# Fitting a nanobody to the loops of a DUF3105 protein

A surface made mostly of loops poses a mixed chemical problem. Proline and tyrosine rings need covering, exposed backbone groups need hydrogen-bond partners once water is displaced, and nearby charges must be accommodated. A nanobody faced such a site on the DUF3105 domain-containing protein from Terrabacteria group bacterium ANGP1. All structures and binding effects here were computed, and none was tested experimentally.

Target sequence: MWWVVAAALVVIAGGGWWAVSSRTAAQGGTTLGERVADEGREHVTIGTPIQYHAQPPASGSHFPSPLAPGVYPDGRPPGFWVHNLEHGYVVLVYKPPVSPALLDQFDAMERTFPKSKYGYAKLVVVPYAEMTHPFAALAWDWRLWLDAFDRQKVLAFYRAHVDRGPEDVP

Starting nanobody: EVQLVESGGGLVQAGGSLRLSCVASGIDLDLGPVAWYRQPPGNERDWVATIWRDDTNYADSVKGRFTVSRDNAKNTLYLQMNSLEPEDTATYYCWDMLSDIWGQGTLVTVSS

Folding the sequences together gives this model.
């Protein structure tokens, strides 16, 4: 009777450990960040005001043109880079201003990140002032807040999300 | 007005070669990633090759047989297709990422 109760507790604890470990491993490995409610994917004319519920947006209406991979210290309206998210890009947004040295680190990161399945790094870096954190890494319907620039966390997020947008295109 | 115009398709026997061209107007092809796609008869469009800056990549089915290149002076994207197989029969399209514009396509038929 006693050893039967102990065996049942071990099985329950093992099952619970498996479920927790599976969620933790997925969250720490291939699904880093948090899910953000999907806001649609309709194209709108360039210059159309777009209202996003999430700030920064991780999905939603966007312009027909995305951005080339790169670092955009002058900024770009979210309608351009939300389109990049649809194409399976990762977008690093930062609260301006940042130092010239940090901009150099962004450039180096973009040029040295692992290639997507299409043969180049799918990374865009833009300012976004309307944030409660200094940085966010974005993919379609995903966001990772960052309290400081951390190339390795951006890389981990990139590997988890790149090429996984609603459109599987270059 | 942005236009992409493919040419160079035709009928070729298995083992043969073709070179496709895609001439762009209204946009410079070196400003963003550009790609070749193909649509086999009765099927969806499949990615073939991409070029961005000095980086190229290819679908596994064509790797080692096809080469993508770009001539910026002519604003032209090329696809050199060697060792052609009947499974390469398709309409080939070029695609420009920044404009999200497709060409009209050029038909490649590879006979046994």
């Amino acid at each position: 009777m006693w050893w039967v109760v102990a065996a049942a507790l071990v099985v329950i604890a093992g099952g619970g450990w498996w479920a927790v470990s599976s969620r933790t491993a997925a969250q720490g490995g291939t699904t880093l960040g948090e899910r953000v409610a999907d806001e649609g994917r309709e194209h709108v004319t360039i210059g159309t005001p777009i209202q996003y519920h999430a700030q920064p947006p991780a999905s939603g209406s966007h312009f027909p043109s995305p951005l080339a991979p790169g670092v955009y210290p002058d900024g770009r309206p979210p309608g351009f880079w939300v389109h990049n998210l649809e194409h399976g890009y990762v977008v690093l947004v930062y609260k301006p201003p940042v130092s010239p040295a940090l901009l150099d680190q962004f450039d180096a990161m973009e040029r040295t990140f692992p290639k997507s399945k299409y043969g180049y790094a799918k990374l865009v870096v833009v300012p976004y002032a309307e944030m409660t954190h200094p940085f966010a890494a974005l993919a379609w319907d995903w966001r990772l807040w960052l309290d400081a620039f951390d190339r390795q966390k951006v890389l981990a997020f990139y590997r988890a999300h790149v090429d996984r947008g609603p459109e599987d295109v270059p | 007005e942005v236009q992409l115009v493919e040419s160079g398709g035709g009928l070729v026997q298995a083992g043969g070669s073709l070179r496709l061209s895609c001439v762009a107007s209204g946009i410079d092809l070196d400003l963003g990633p550009v790609a070749w796609y193909r649509q086999p008869p009765g099927n969806e469009r499949d990615w073939v090759a991409t070029i961005w800056r000095d980086d190229t990549n290819y679908a596994d089915s064509v790797k080692g047989r096809f080469t993508v290149s770009r001539d910026n002076a002519k604003n032209t994207l090329y696809l050199q297709m060697n060792s052609l197989e009947p499974e390469d029969t398709a309409t080939y399209y070029c695609w420009d990422m920044l404009s999200d514009i497709w060409g009209q396509g050029t038909l490649v038929t590879v006979s046994s």

Numbering is sequential along each chain, with no antibody scheme applied. Each design was made from, and compared with, the best one so far, called the reference. The nanobody's binding loops are CDR1, CDR2 and CDR3.

## P33R, W52S and D55I

The first design combined P33R in CDR1 with W52S and D55I in CDR2, and greatly underperformed in silico. In the starting nanobody, Pro33 and Trp52 lay against target Pro69 and Tyr120, while Asp55 formed a salt bridge with target Lys115. The variant could not be placed reliably. Losing rings and a charge pair together plausibly explained this, though their shares could not be separated.

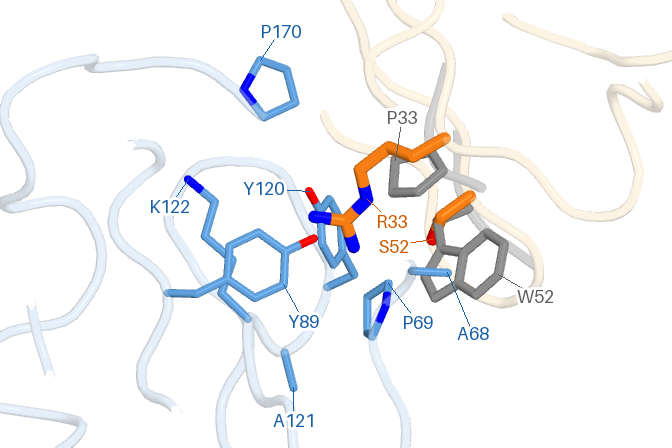
P33R and W52S overlaid on the reference pose near target Pro69 and Tyr120, with old side chains gray, new ones orange and target residues blue. Here and below, any dashes link polar atoms that lie close in one sampled model; the discussion ignores those that don't recur across predictions.

## R53S

R53S, in CDR2, was predicted to weaken binding sharply. The binder's Arg53 had hydrogen-bonded to the backbone of target Pro69 and paired with target Glu110, despite the like charge of target Arg111 nearby. Serine gave no dependable complex, probably because it lacks both the reach and the charge.

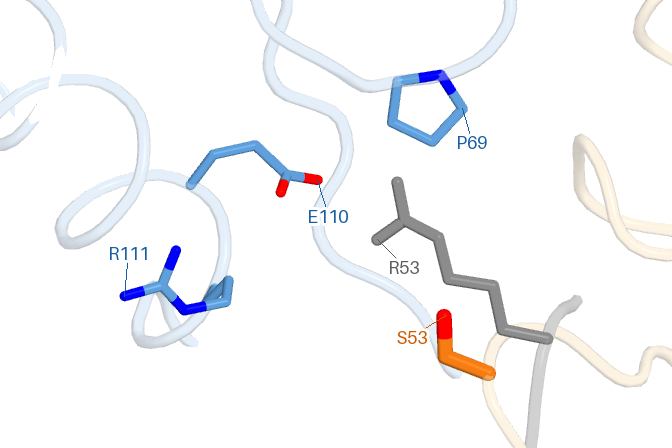
R53S beside target Pro69, Glu110 and Arg111.

## D55E, L98F and D100N

For D55E in CDR2 with L98F and D100N in CDR3, the predicted effect was negative. The binder's Glu55 kept the salt bridge to target Lys115, and its Asn100 grazed target His87. Binder Leu98 had nestled against target Leu67 and Ala68, its backbone hydrogen-bonded to target Ser65, whereas phenylalanine only brushed Ser65 and Pro66. The rigid ring may have fitted poorly, but it was not tested alone, and contacts shifted elsewhere too.

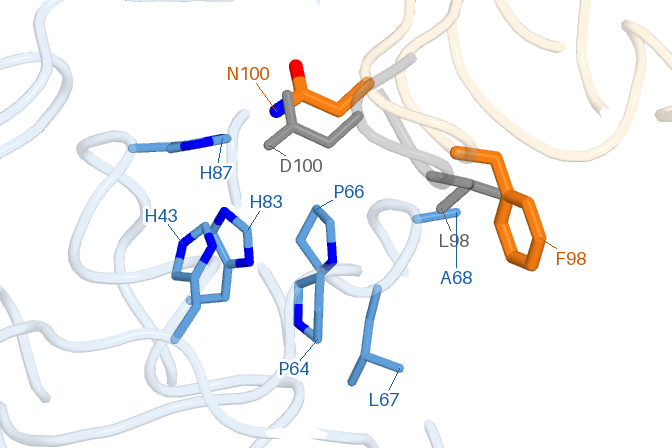
L98F and D100N near target Pro66, Leu67, Ala68 and His87.

## L31R, N57H and L98F

A design carrying L31R, N57H and L98F, one replacement per loop, underperformed by a wide margin in silico. Binder Leu31 had only skimmed target Ala68, but binder Asn57 had hydrogen-bonded to the backbone of target Lys117 and touched target Tyr118 and Gly119. With no trustworthy arrangement to inspect, disruption at binder positions 57 and 98 remained only a plausible cause.

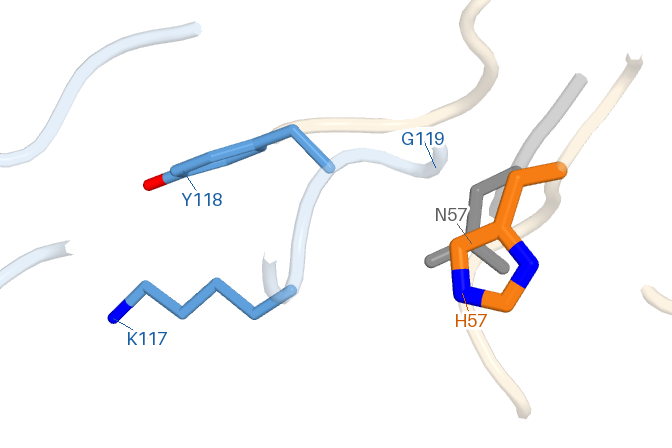
N57H alongside target Lys117, Tyr118 and Gly119.

## G32M

The CDR1 replacement G32M was predicted to weaken binding. Methionine rested against target Ala68, which glycine had scarcely reached, but the binder's Leu98 lost its hold on target Leu67 and Ala68. The new contact apparently came at the expense of more useful ones.

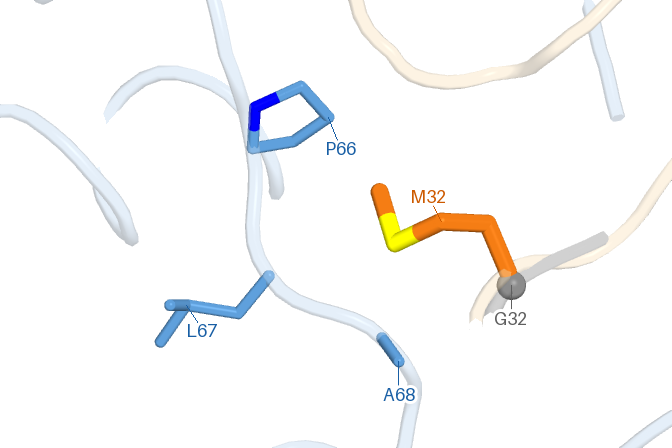
G32M next to target Pro66, Leu67 and Ala68.

## G32N

At the same position, G32N had a strongly negative predicted effect. Glycine had sat at the edge of target Ala68, and with asparagine no convincing binding mode emerged. Since both a nonpolar and a polar side chain did worse, the loop may need glycine's small size or backbone freedom.

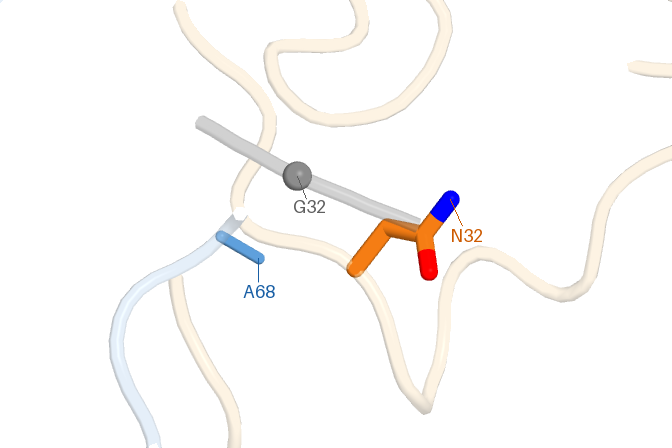
G32N near target Ala68.

## W52V

W52V, in CDR2, heavily underperformed the reference in silico. The binder's tryptophan had spanned target Ala68, Pro69 and Tyr120, and the valine variant found no reliable placement. Valine is hydrophobic too, so the ring's breadth, bridging separate target loops, was probably what counted.

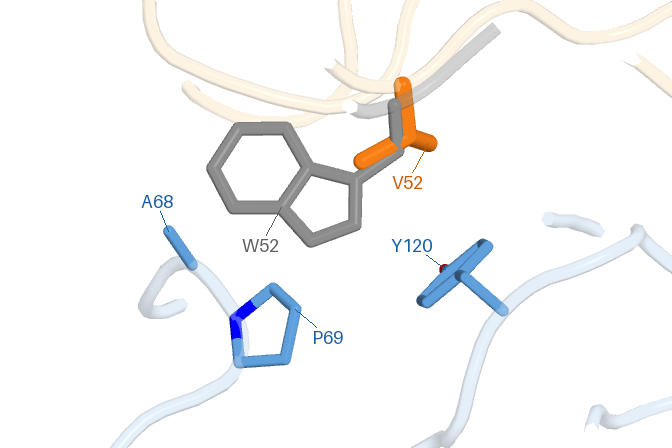
W52V with target Ala68, Pro69 and Tyr120.

## P33H

With P33H in CDR1, binding was predicted to weaken greatly. Proline had fitted against target Pro69 and Tyr120, while histidine left the complex unresolved. A larger, more polar ring may not suit that space, and the replacement also removed proline's restraint on the backbone.

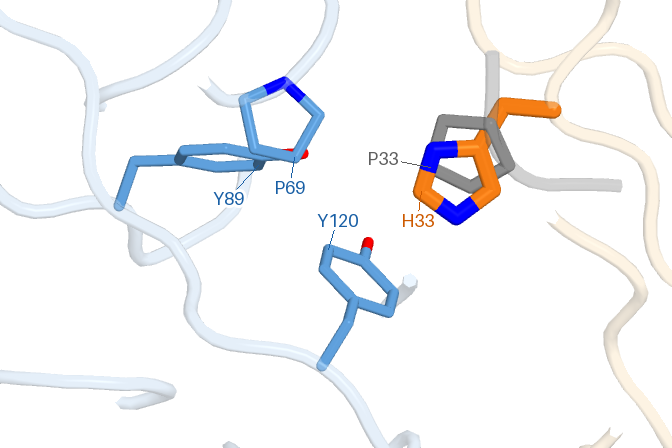
P33H among target Pro69, Tyr89 and Tyr120.

## R53F

The predicted effect of R53F was large and negative. Phenylalanine could reproduce neither arginine's salt bridge to target Glu110 nor its hydrogen bond to the backbone of target Pro69, and the variant's position was uncertain. Together with the serine result, this suggested that bulk could not substitute for those polar interactions.

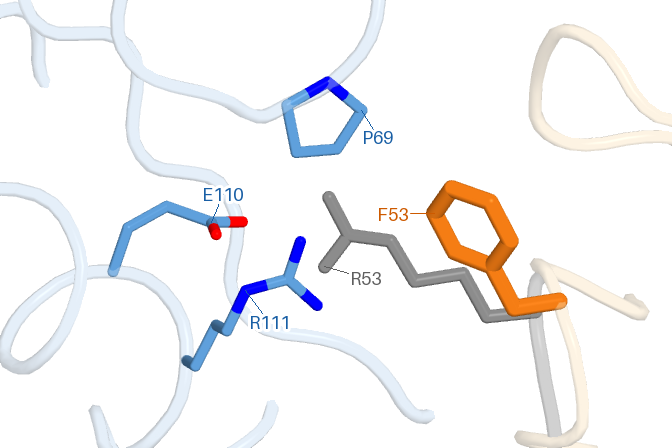
R53F overlaid on the reference pose beside target Pro69, Glu110 and Arg111.

## M97H

M97H, in CDR3, outperformed the reference in silico. Methionine had simply leaned on target Pro66. Histidine kept that contact, met the side chain of target Tyr89, and hydrogen-bonded to both Tyr89 and the backbone of target Leu67. Its ring nitrogens likely satisfied polar groups that methionine could not. This design became the reference.

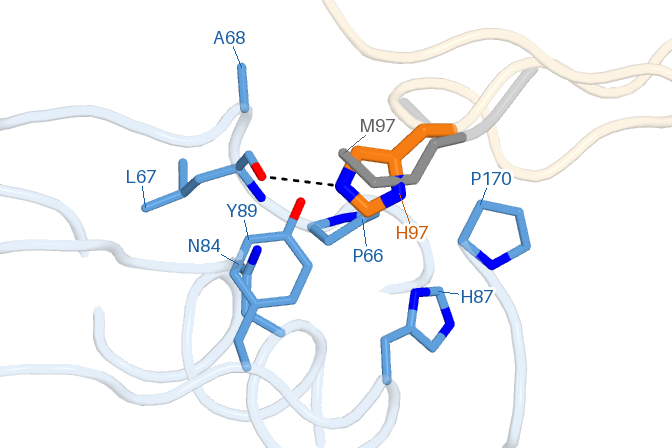
M97H near target Pro66, Leu67 and Tyr89.

## P33N, R53Y and D100L

Adding P33N, R53Y and D100L was predicted to weaken binding severely. Binder Asp100 had made only glancing contact with target Pro64 and His83, and the variant yielded no credible complex. The likelier causes were the removal of binder Pro33 from target Pro69 and Tyr120, and of binder Arg53 from target Glu110, since both positions had been sensitive on their own.

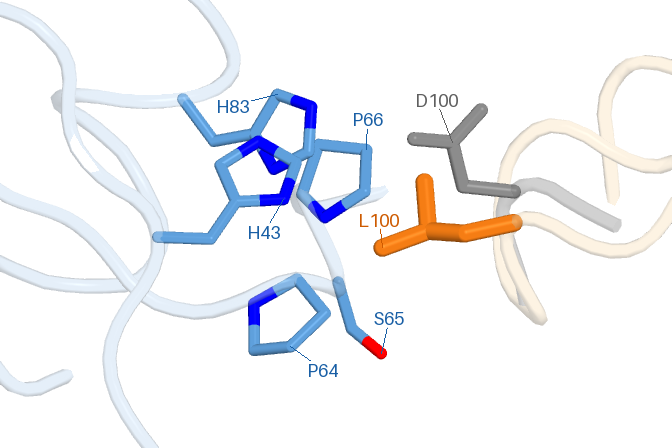
D100L overlaid on the reference pose near target Pro64, Pro66 and His83.

## P33R, N57L and H97I

The combination of P33R, N57L and H97I underperformed badly in silico. Leucine and isoleucine side chains cannot make the hydrogen bonds that binder Asn57 had offered target Lys117, or that binder His97 had offered target Leu67 and Tyr89. The binder's Pro33 was gone as well, and the modeled arrangement was too uncertain to apportion the loss.

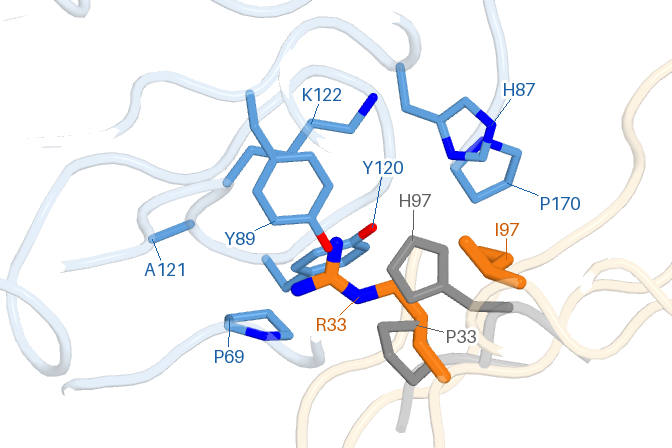
H97I and P33R overlaid on the reference pose near target Pro69, Tyr89 and Tyr120.

## R53Q, N57W and H97M

Together, R53Q, N57W and H97M had a strongly negative predicted effect. Glutamine removed the charge facing target Glu110, tryptophan added bulk where asparagine had met the target backbone, and methionine undid the earlier gain at target Tyr89. Any of these could have contributed, and no dependable structure distinguished them.

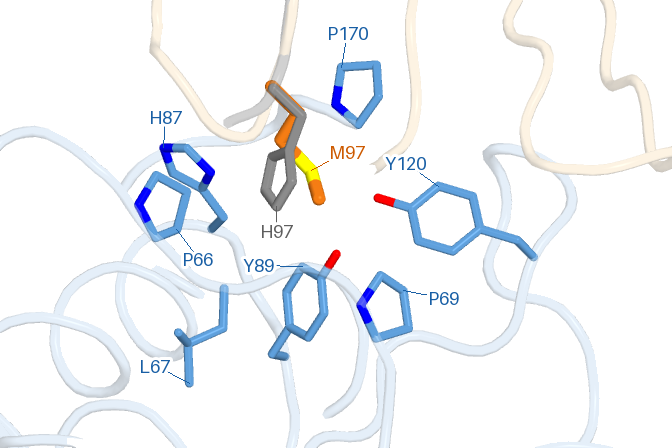
H97M overlaid on the reference pose with target Pro66, Leu67 and Tyr89.

## D28P, T56P and D100T

D28P in CDR1, T56P in CDR2 and D100T in CDR3 were jointly predicted to strengthen binding. The binder's Thr100 settled against target Pro66, a nonpolar ring that may suit threonine's methyl group better than aspartate's charge. Binder positions 28 and 56 had no steady target contact before or after, though prolines could have stiffened their loops.

Neighboring contacts also shifted. Binder Thr50 gained a hydrogen bond to the backbone of target Tyr118, and binder Asn57 traded its bond to the backbone of target Lys117 for one to target Lys115. No single replacement could be credited, and all three passed into the new reference.

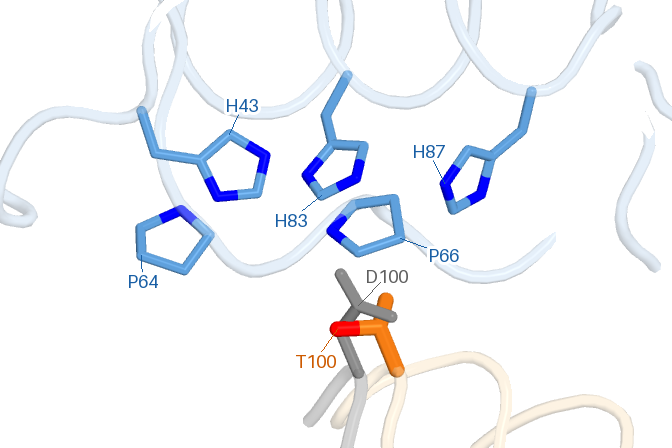
D100T near target Pro64, Pro66, His83 and His87.

## P33F, N57Q and L98I

A design with P33F, N57Q and L98I greatly underperformed that reference in silico. Binder Phe33 still touched target Pro69 and Tyr120, but binder Trp52 lost the former and binder Thr50 the latter, hinting at crowding. The binder's Gln57 gave up asparagine's hydrogen bonds to target Lys115 and Gly119. Its Ile98 kept the backbone bond to target Ser65 but no longer covered target Leu67 and Ala68. Even the chemically conservative swaps seemed to fit poorly, although none was isolated.

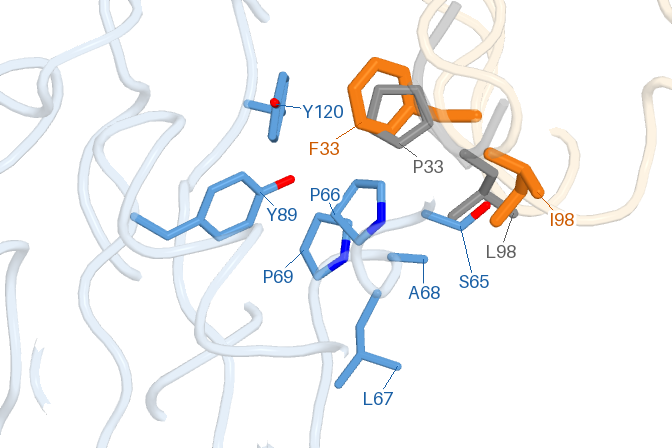
L98I and P33F near target Ser65, Leu67, Ala68, Pro69 and Tyr120.

## The design with D28P, T56P, M97H and D100T

The best design overall carried D28P, T56P, M97H and D100T. It far outperformed the starting nanobody in silico, and its interface was modeled with confidence.

Final sequence: EVQLVESGGGLVQAGGSLRLSCVASGIPLDLGPVAWYRQPPGNERDWVATIWRDDPNYADSVKGRFTVSRDNAKNTLYLQMNSLEPEDTATYYCWDHLSTIWGQGTLVTVSS

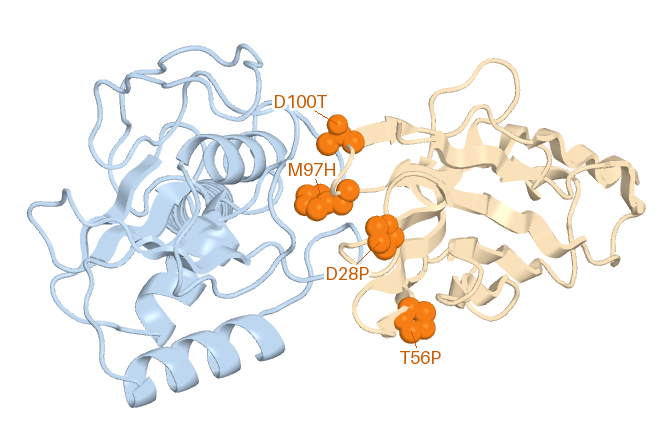
The whole complex, with the target pale blue, the binder pale orange and the D28P, T56P, M97H and D100T side chains as orange spheres.

## What this target wants from a binder

The predictions favor a compact proline at binder position 33 and a broad tryptophan at 52 over target Pro69 and Tyr120, with glycine at binder position 32. They also favor well-placed polar groups: arginine at binder position 53 for target Glu110 and the Pro69 backbone, and histidine at binder position 97 for target Tyr89 and the Leu67 backbone.

Support for the binder's Asn57, Leu98, Thr100, acidic residue at 55 and prolines at 28 and 56 is less direct, coming only from combined replacements. Its Tyr37, Trp47 and Trp95 covered target Tyr118 and Pro170 between them, but were never varied.

The modeled results argue against shrinking the binder's Trp52, enlarging its residues 32 or 33, or stripping the charge from its Arg53. They also caution against adding a contact that displaces a neighbor from its own.